Substitutions in a minibinder against bacterial 3-dehydroquinate dehydratase

The starting design was a 70-residue minibinder that met the bacterial enzyme 3-dehydroquinate dehydratase with a helix and a sheet. All structures were modelled, and every effect on binding was a computational judgement of the predicted interface, not a measurement.

Target: MGKILLINGANLNRIGKRDPSLYGGKGLDYIVEKVKEYAAGYGIEVDAFQSNHEGEIVDKIQEAEDVYDGIIINPGPFTQYSHAIRVTLGTAGIPTVEVHLVNILKTGEPTVPGKSCTGVVCGFGVNCYLLGVDAIRHEMNQ

Starting design: ELSLEAMRKILEAVIELGKDNKVFQIGKDIEENYKEENGEETLEIDLVDDNGEIKKKTAIVKDGKATLEQ

The two are predicted to dock like this:
């Protein structure tokens, strides 16, 4: 039985609230529900955590190694600059997958936290989160 | 629309490509160059190579298998 921590960074609690054209106005709770449903099909439990605060995300990652078998993280705006999250992900001791709804590779801006992750999946919309479960599952079977 | 199963097969192929301790990175725009024909799904994806450069690949999924072409 596996357990995944799903982290959503700054401003991601506002998904669907100010742009109803995005995924039919559905928000972060919808995404979390879909991830939990998908993971449950493999006997994997998911805990969700969202914070606008870089330090809270760092603290949560540090706590995760002894509790979870993997981390899925959408860092939100921290993607562009957070070496604190990058370093902490690198010391997590468990597989980590960074996800984004849109294709961040198109901008040419490198993901800072993603450099310490097992991988980055972007541009598949909400399915990026589900693919994150698949990537963690792949690592768990190594 | 691209099926979740096809996405999973593409992900598996990308992970295998980067198995030598490299961080795999895959990106796709949902509307970019997707085709479905006779059970075959084809799309362009973005990958990051060993030098940190973004490269386009054509992903082809058929019969439960994914291949990545230049």
């Amino acid at each position: 039985m596996g357990k995944i921590l799903l982290i959503n960074g700054a401003n991601l609690n506002r998904i669907g609230k100010r742009d109803p054209s995005l995924y039919g106005g559905k928000g972060l709770d919808y995404i979390v529900e879909k991830v939990k449903e998908y993971a449950a099909g493999y006997g994997i439990e998911v805990d969700a955590f969202q914070s606008n605060h870089e330090g809270e995300i760092v603290d949560k990652i540090q706590e995760a190694e002894d509790v979870y078998d993997g981390i899925i993280i959408n860092p939100g705006p921290f993607t562009q600059y957070s070496h604190a999250i990058r370093v902490t992900l690198g010391t997590a001791g468990i597989p980590t997958v960074e996800v984004h709804l849109v294709n961040i590779l198109k901008t040419g801006e490198p993901t800072v936290p993603g450099k310490s992750c097992t991988g980055v999946v972007c541009g598949f919309g909400v399915n990026c989160y589900l693919l994150g479960v698949d990537a963690i599952r792949h690592e768990m079977n190594q | 629309e691209l099926s979740l199963e096809a996405m999973r097969k593409i992900l598996e192929a990308v992970i295998e490509l980067g198995k030598d301790n490299k961080v795999f990175q895959i990106g796709k725009d949902i509307e970019e160059n997707y085709k479905e024909e006779n059970g075959e799904e084809t799309l362009e994806i973005d990958l990051v190579d060993d030098n940190g450069e973004i490269k386009k690949k054509t992903a082809i999924v058929k019969d439960g298998k994914a291949t990545l072409e230049q």

On the binder's first helix, L4, M7, L11 and I15 lay along a surface that included target F124, L131 and A135, while binder R8 formed a salt bridge with target D134. Binder F24, I26 and K28 paired through their backbones with target T118, V120 and C122. Binder D46, V48 and I54 gathered around target L105.

The first variant, V23->K with E31->P, was expected to be a stronger binder than the start. Binder loop residue V23 had rested against target C117 and G119, whereas the longer lysine hydrogen-bonded to the backbone of target K115. Position 31 made no lasting contact either way. The new bond was a plausible but unisolated cause, and both substitutions entered the current lead.

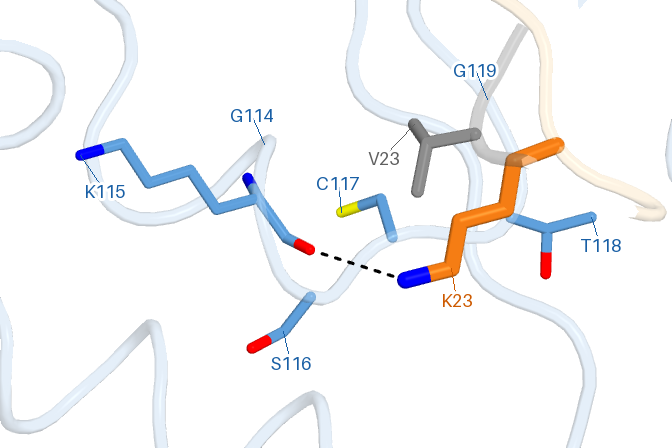
V23->K near target K115, C117 and G119, with the old side chain gray, the new one orange and target residues blue. Each close-up shows one of several predicted models, with close polar atoms joined by dashes; only those that persist from model to model count as bonds in the text.

L11->M with F24->I gave a far poorer predicted binder. Methionine kept the helix contacts with target L131, D134 and A135. Isoleucine preserved the strand pairing but lost the ring's packing against target T118, G119, V121 and A135, suggesting that this site needed a larger side chain.

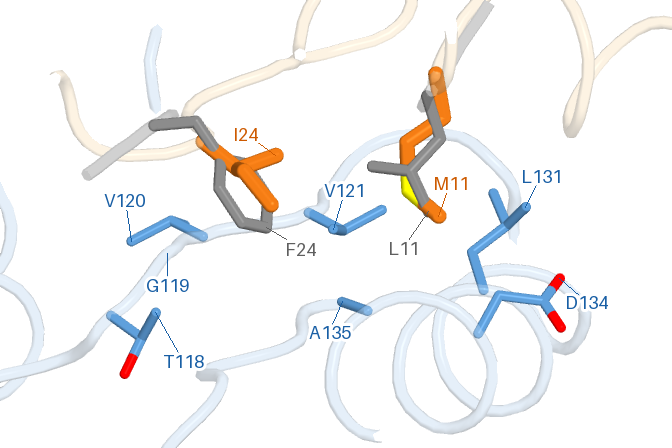
F24->I and L11->M with target T118 to V121, L131, D134 and A135.

Combining R8->K, L11->F and K56->A was also expected to give a far weaker binder. Lysine kept the hydrogen bonds to target Y38 and Y42 but lost the salt bridge to D134. Phenylalanine additionally reached target V121, while binder M7 and I15 lost helix contacts, possibly through crowding. Alanine removed a like-charge approach to target K106, with no evident rescue.

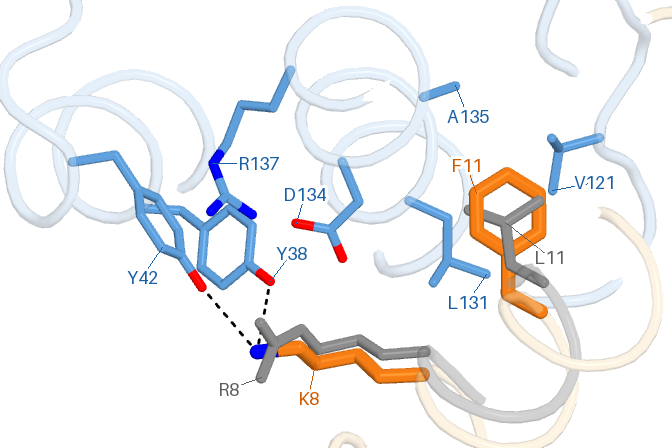
R8->K and L11->F among target Y38, Y42, V121, L131 and D134.

The variant with L4->I, I26->L and D29->S was a better predicted binder and became the current lead. Isoleucine added target L130 and L131 to the helix's nonpolar contacts. L26 kept its strand pairing and target F124 but left V121, and loop residue S29 gave up a salt bridge to target K106. No single substitution could be credited.

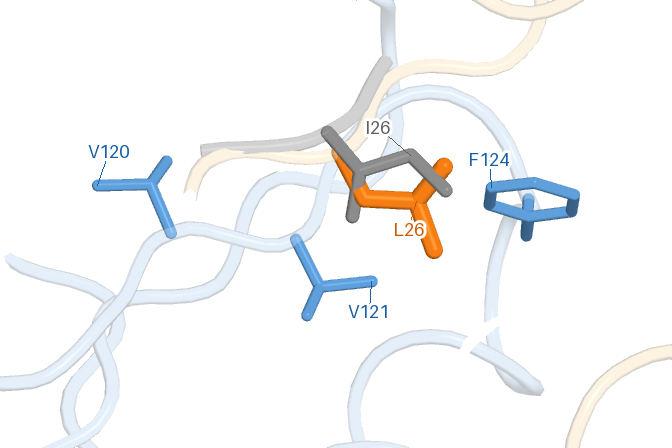
I26->L beside target V120, V121 and F124.

I4->L with M7->F was expected to be a far weaker binder, and the model could not place it reliably. Flexible M7 had fitted among target F124, N127 and L131, where a rigid ring may have been harder to accommodate.

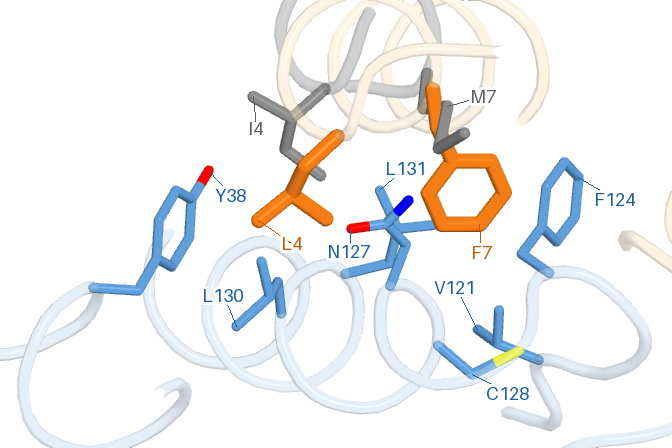
I4->L and M7->F laid onto the earlier pose, near target Y38, F124, N127 and L131.

I4->L and M7->F together with Q25->M produced a poorer predicted binder than the current lead. L4 lost target L131 and F7 lost N127, while strand residue M25 touched target V120 as glutamine had. The penalty was milder with M25 present, though its contacts did not show why.

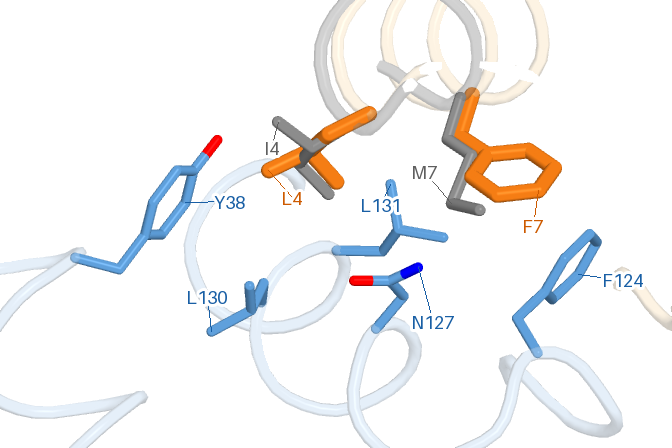
I4->L and M7->F with target Y38, F124, N127, L130 and L131.

Pairing I4->L with K28->Q gave a comparable predicted binder, and the current lead was retained. L4 lost target L130 and L131, while binder L2 gained target F124. Glutamine reproduced lysine's backbone bonds to target N103 and C122 and its packing against G123 and F124, so the charge seemed dispensable here.

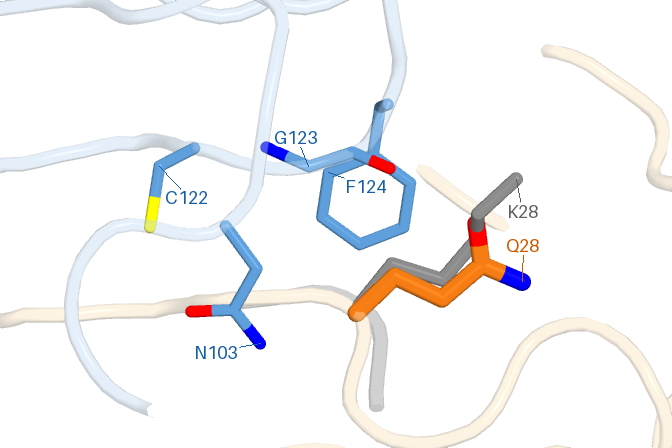
K28->Q beside target N103, C122, G123 and F124.

M7->F with L43->P was a far poorer predicted binder, with no dependable placement. Binder L43 had only grazed target F124, but it lay in a strand, where proline removes a backbone hydrogen-bond donor. Damage to the sheet may have compounded a poor fit at position 7.

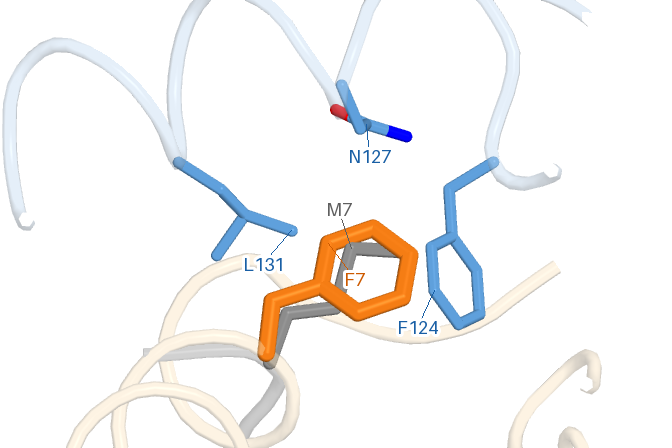
M7->F at target F124, N127 and L131.

A far weaker binder was expected from I15->T with F24->H, which also lacked a reliable pose. Binder I15 had covered target A135 and H138, and F24 had reached A135 from the strand. Both replacements were smaller and more polar, probably a poor match for this nonpolar patch.

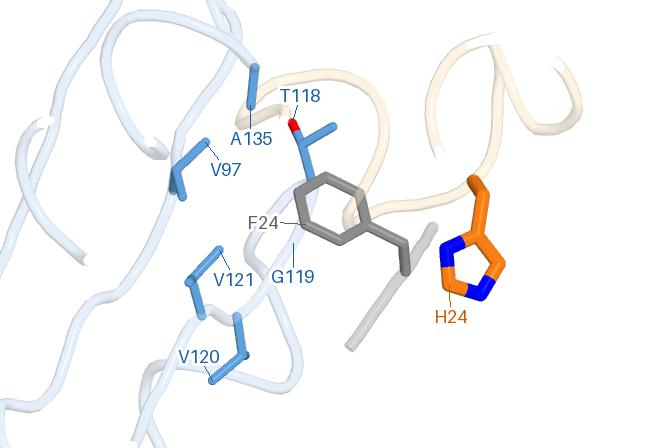
F24->H laid onto the earlier pose, near target T118 to V121 and A135.

R8->I, K28->H and V48->I together made a far poorer predicted binder whose position was unresolved. Isoleucine could not supply the hydrogen bonds from binder R8 to target Y38 and Y42. The other substitutions put a ring beside target C122 and extra bulk at L105, leaving the cause uncertain.

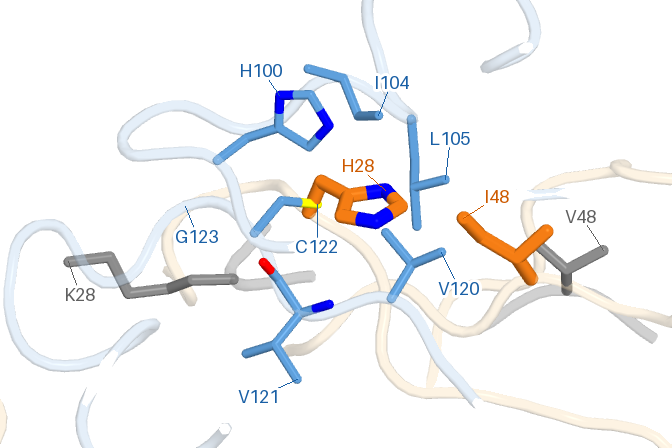
K28->H and V48->I laid onto the earlier pose, near target L105, C122 and G123.

The variant carrying K22->Y, L26->K and K28->D was expected to be a far weaker binder, and no trustworthy complex emerged. Binder loop residue K22 had merely brushed target T118. The strand substitutions seemed likelier causes, since they put new charges where binder L26 and the nonpolar stem of K28 had met target F124.

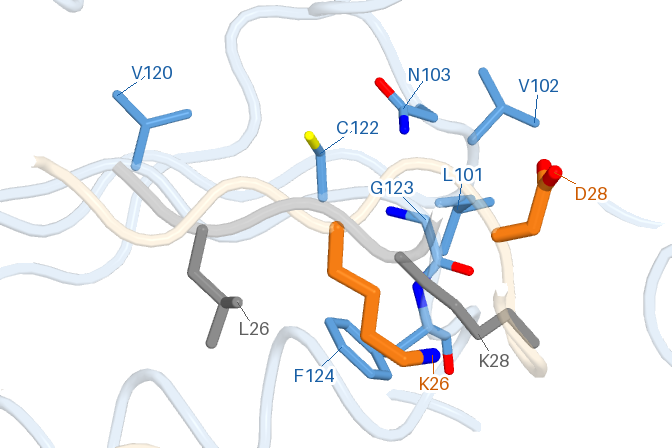
K28->D and L26->K laid onto the earlier pose, near target N103, V120, C122 and F124.

I4->L, Q25->M and I54->V yielded a better predicted binder, which became the current lead. Methionine reached target L105 as well as V120, plausibly joining two nonpolar patches, and the smaller V54 still touched L105. Binder L2 gained target F124. The restored L4 kept only target N127, suggesting that the wider contacts of isoleucine had not been essential.

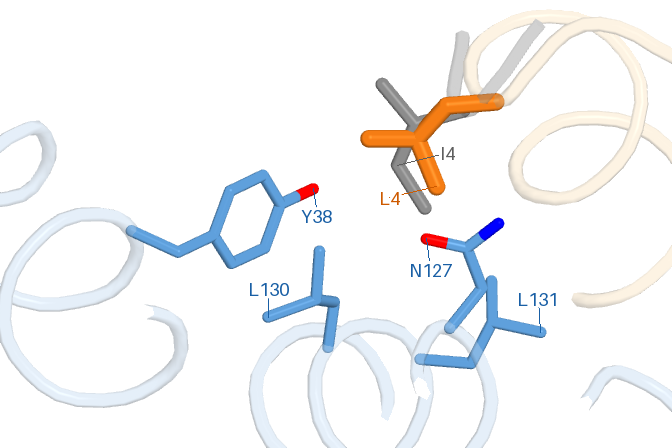
I4->L near target Y38, N127, L130 and L131.

On this background, M7->F with K28->Q was a far poorer predicted binder. Both residues kept their predecessors' target partners, while binder L4 gained target Y38 and binder L2 lost target F124. These small shifts did not explain the size of the drop.

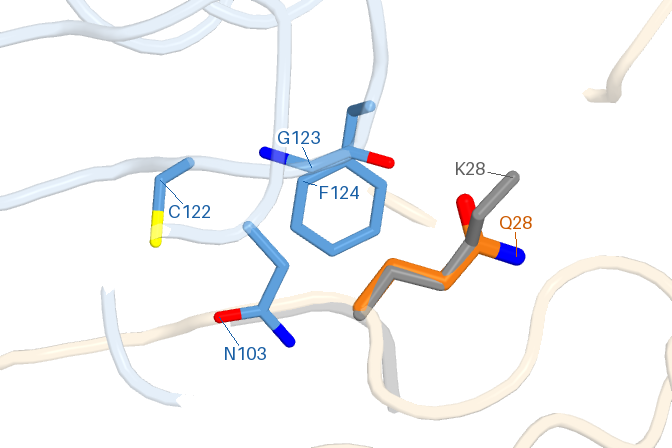
K28->Q with target N103, C122, G123 and F124.

M7->F, N21->Q and K28->Q were likewise expected to make a far weaker binder. Position 21, at the end of the binder's helix, had no persistent contact before or after. Binder L4 picked up target Y38 and L130, but binder L2 again left target F124.

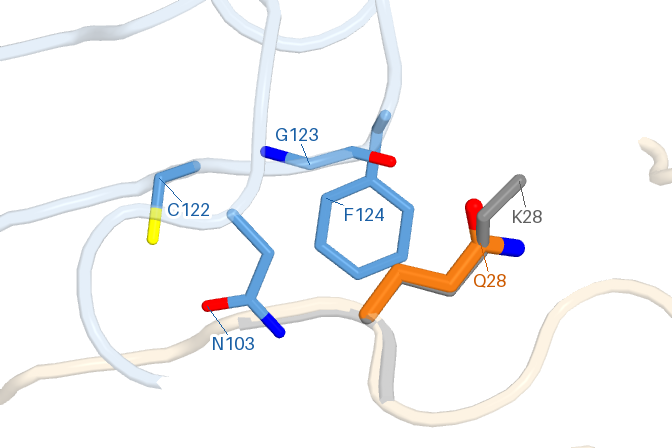
K28->Q against target N103 and C122 to F124.

M7->F with N21->Q gave a poorer predicted binder than the current lead. F7 still met target F124, N127 and L131, and binder L2 lost target F124. With Q21 away from the interface, the ring was the likelier cause. The milder loss than in the preceding variant suggested that K28 helped on this background, despite the earlier tolerance of glutamine.

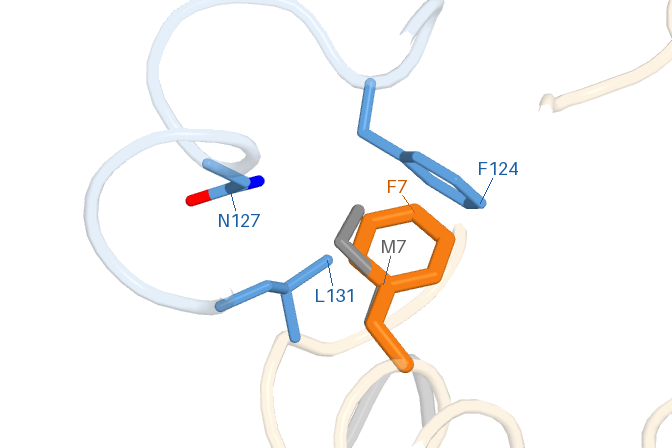
M7->F among target F124, N127 and L131.

The combination of M7->F, K28->Q and I30->D was expected to be a far weaker binder. Binder loop residue I30 had only skimmed target N103 and K106, whereas aspartate formed a salt bridge with K106. That pairing, perhaps too exposed to contribute much, did not rescue the other two substitutions.

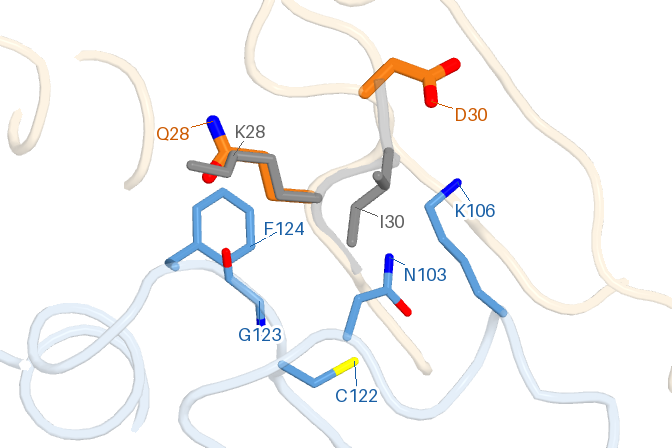
K28->Q and I30->D with target N103, K106 and C122 to F124.

The best design overall carried V23->K, Q25->M, I26->L, D29->S, E31->P and I54->V, with position 4 back at leucine. It was a far better predicted binder than the start, with a confidently modelled interface.

Final design: ELSLEAMRKILEAVIELGKDNKKFMLGKSIPENYKEENGEETLEIDLVDDNGEVKKKTAIVKDGKATLEQ

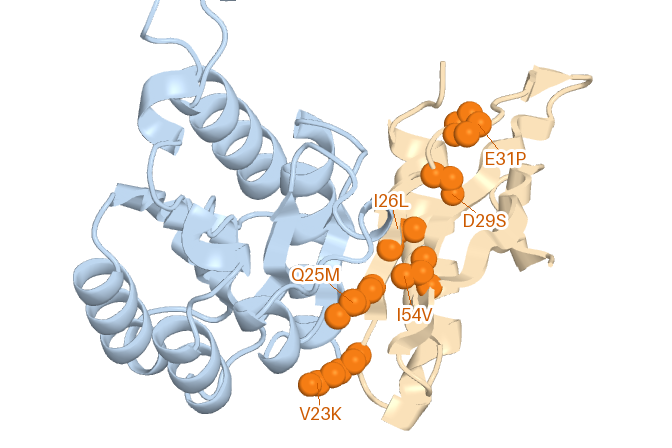
The final complex, with the target pale blue, the binder pale orange and side chains that differ from the start as orange spheres.

The predictions favored a binder strand paired with target T118, V120 and C122, carrying an aromatic F24, nonpolar M25 and L26, and K28. On the binder's helix, they favored flexible M7 against target F124 and L131, aliphatic L11 and I15 over target A135, and R8 to engage target Y38, Y42 and D134. Binder position 4 accepted leucine or isoleucine. The favored design also offered K23 to the backbone of target K115 and surrounded target L105 with M25, V48 and V54.

Because substitutions came in groups, individual preferences remained inferences. The most consistent warning was against phenylalanine at binder position 7, since every variant containing it was a poorer predicted binder. The predictions also disfavored variants that replaced R8 or L11, put smaller or polar residues at 15 or 24, charged position 26, or placed proline in the strand at 43. Salt bridges to target K106 appeared unnecessary.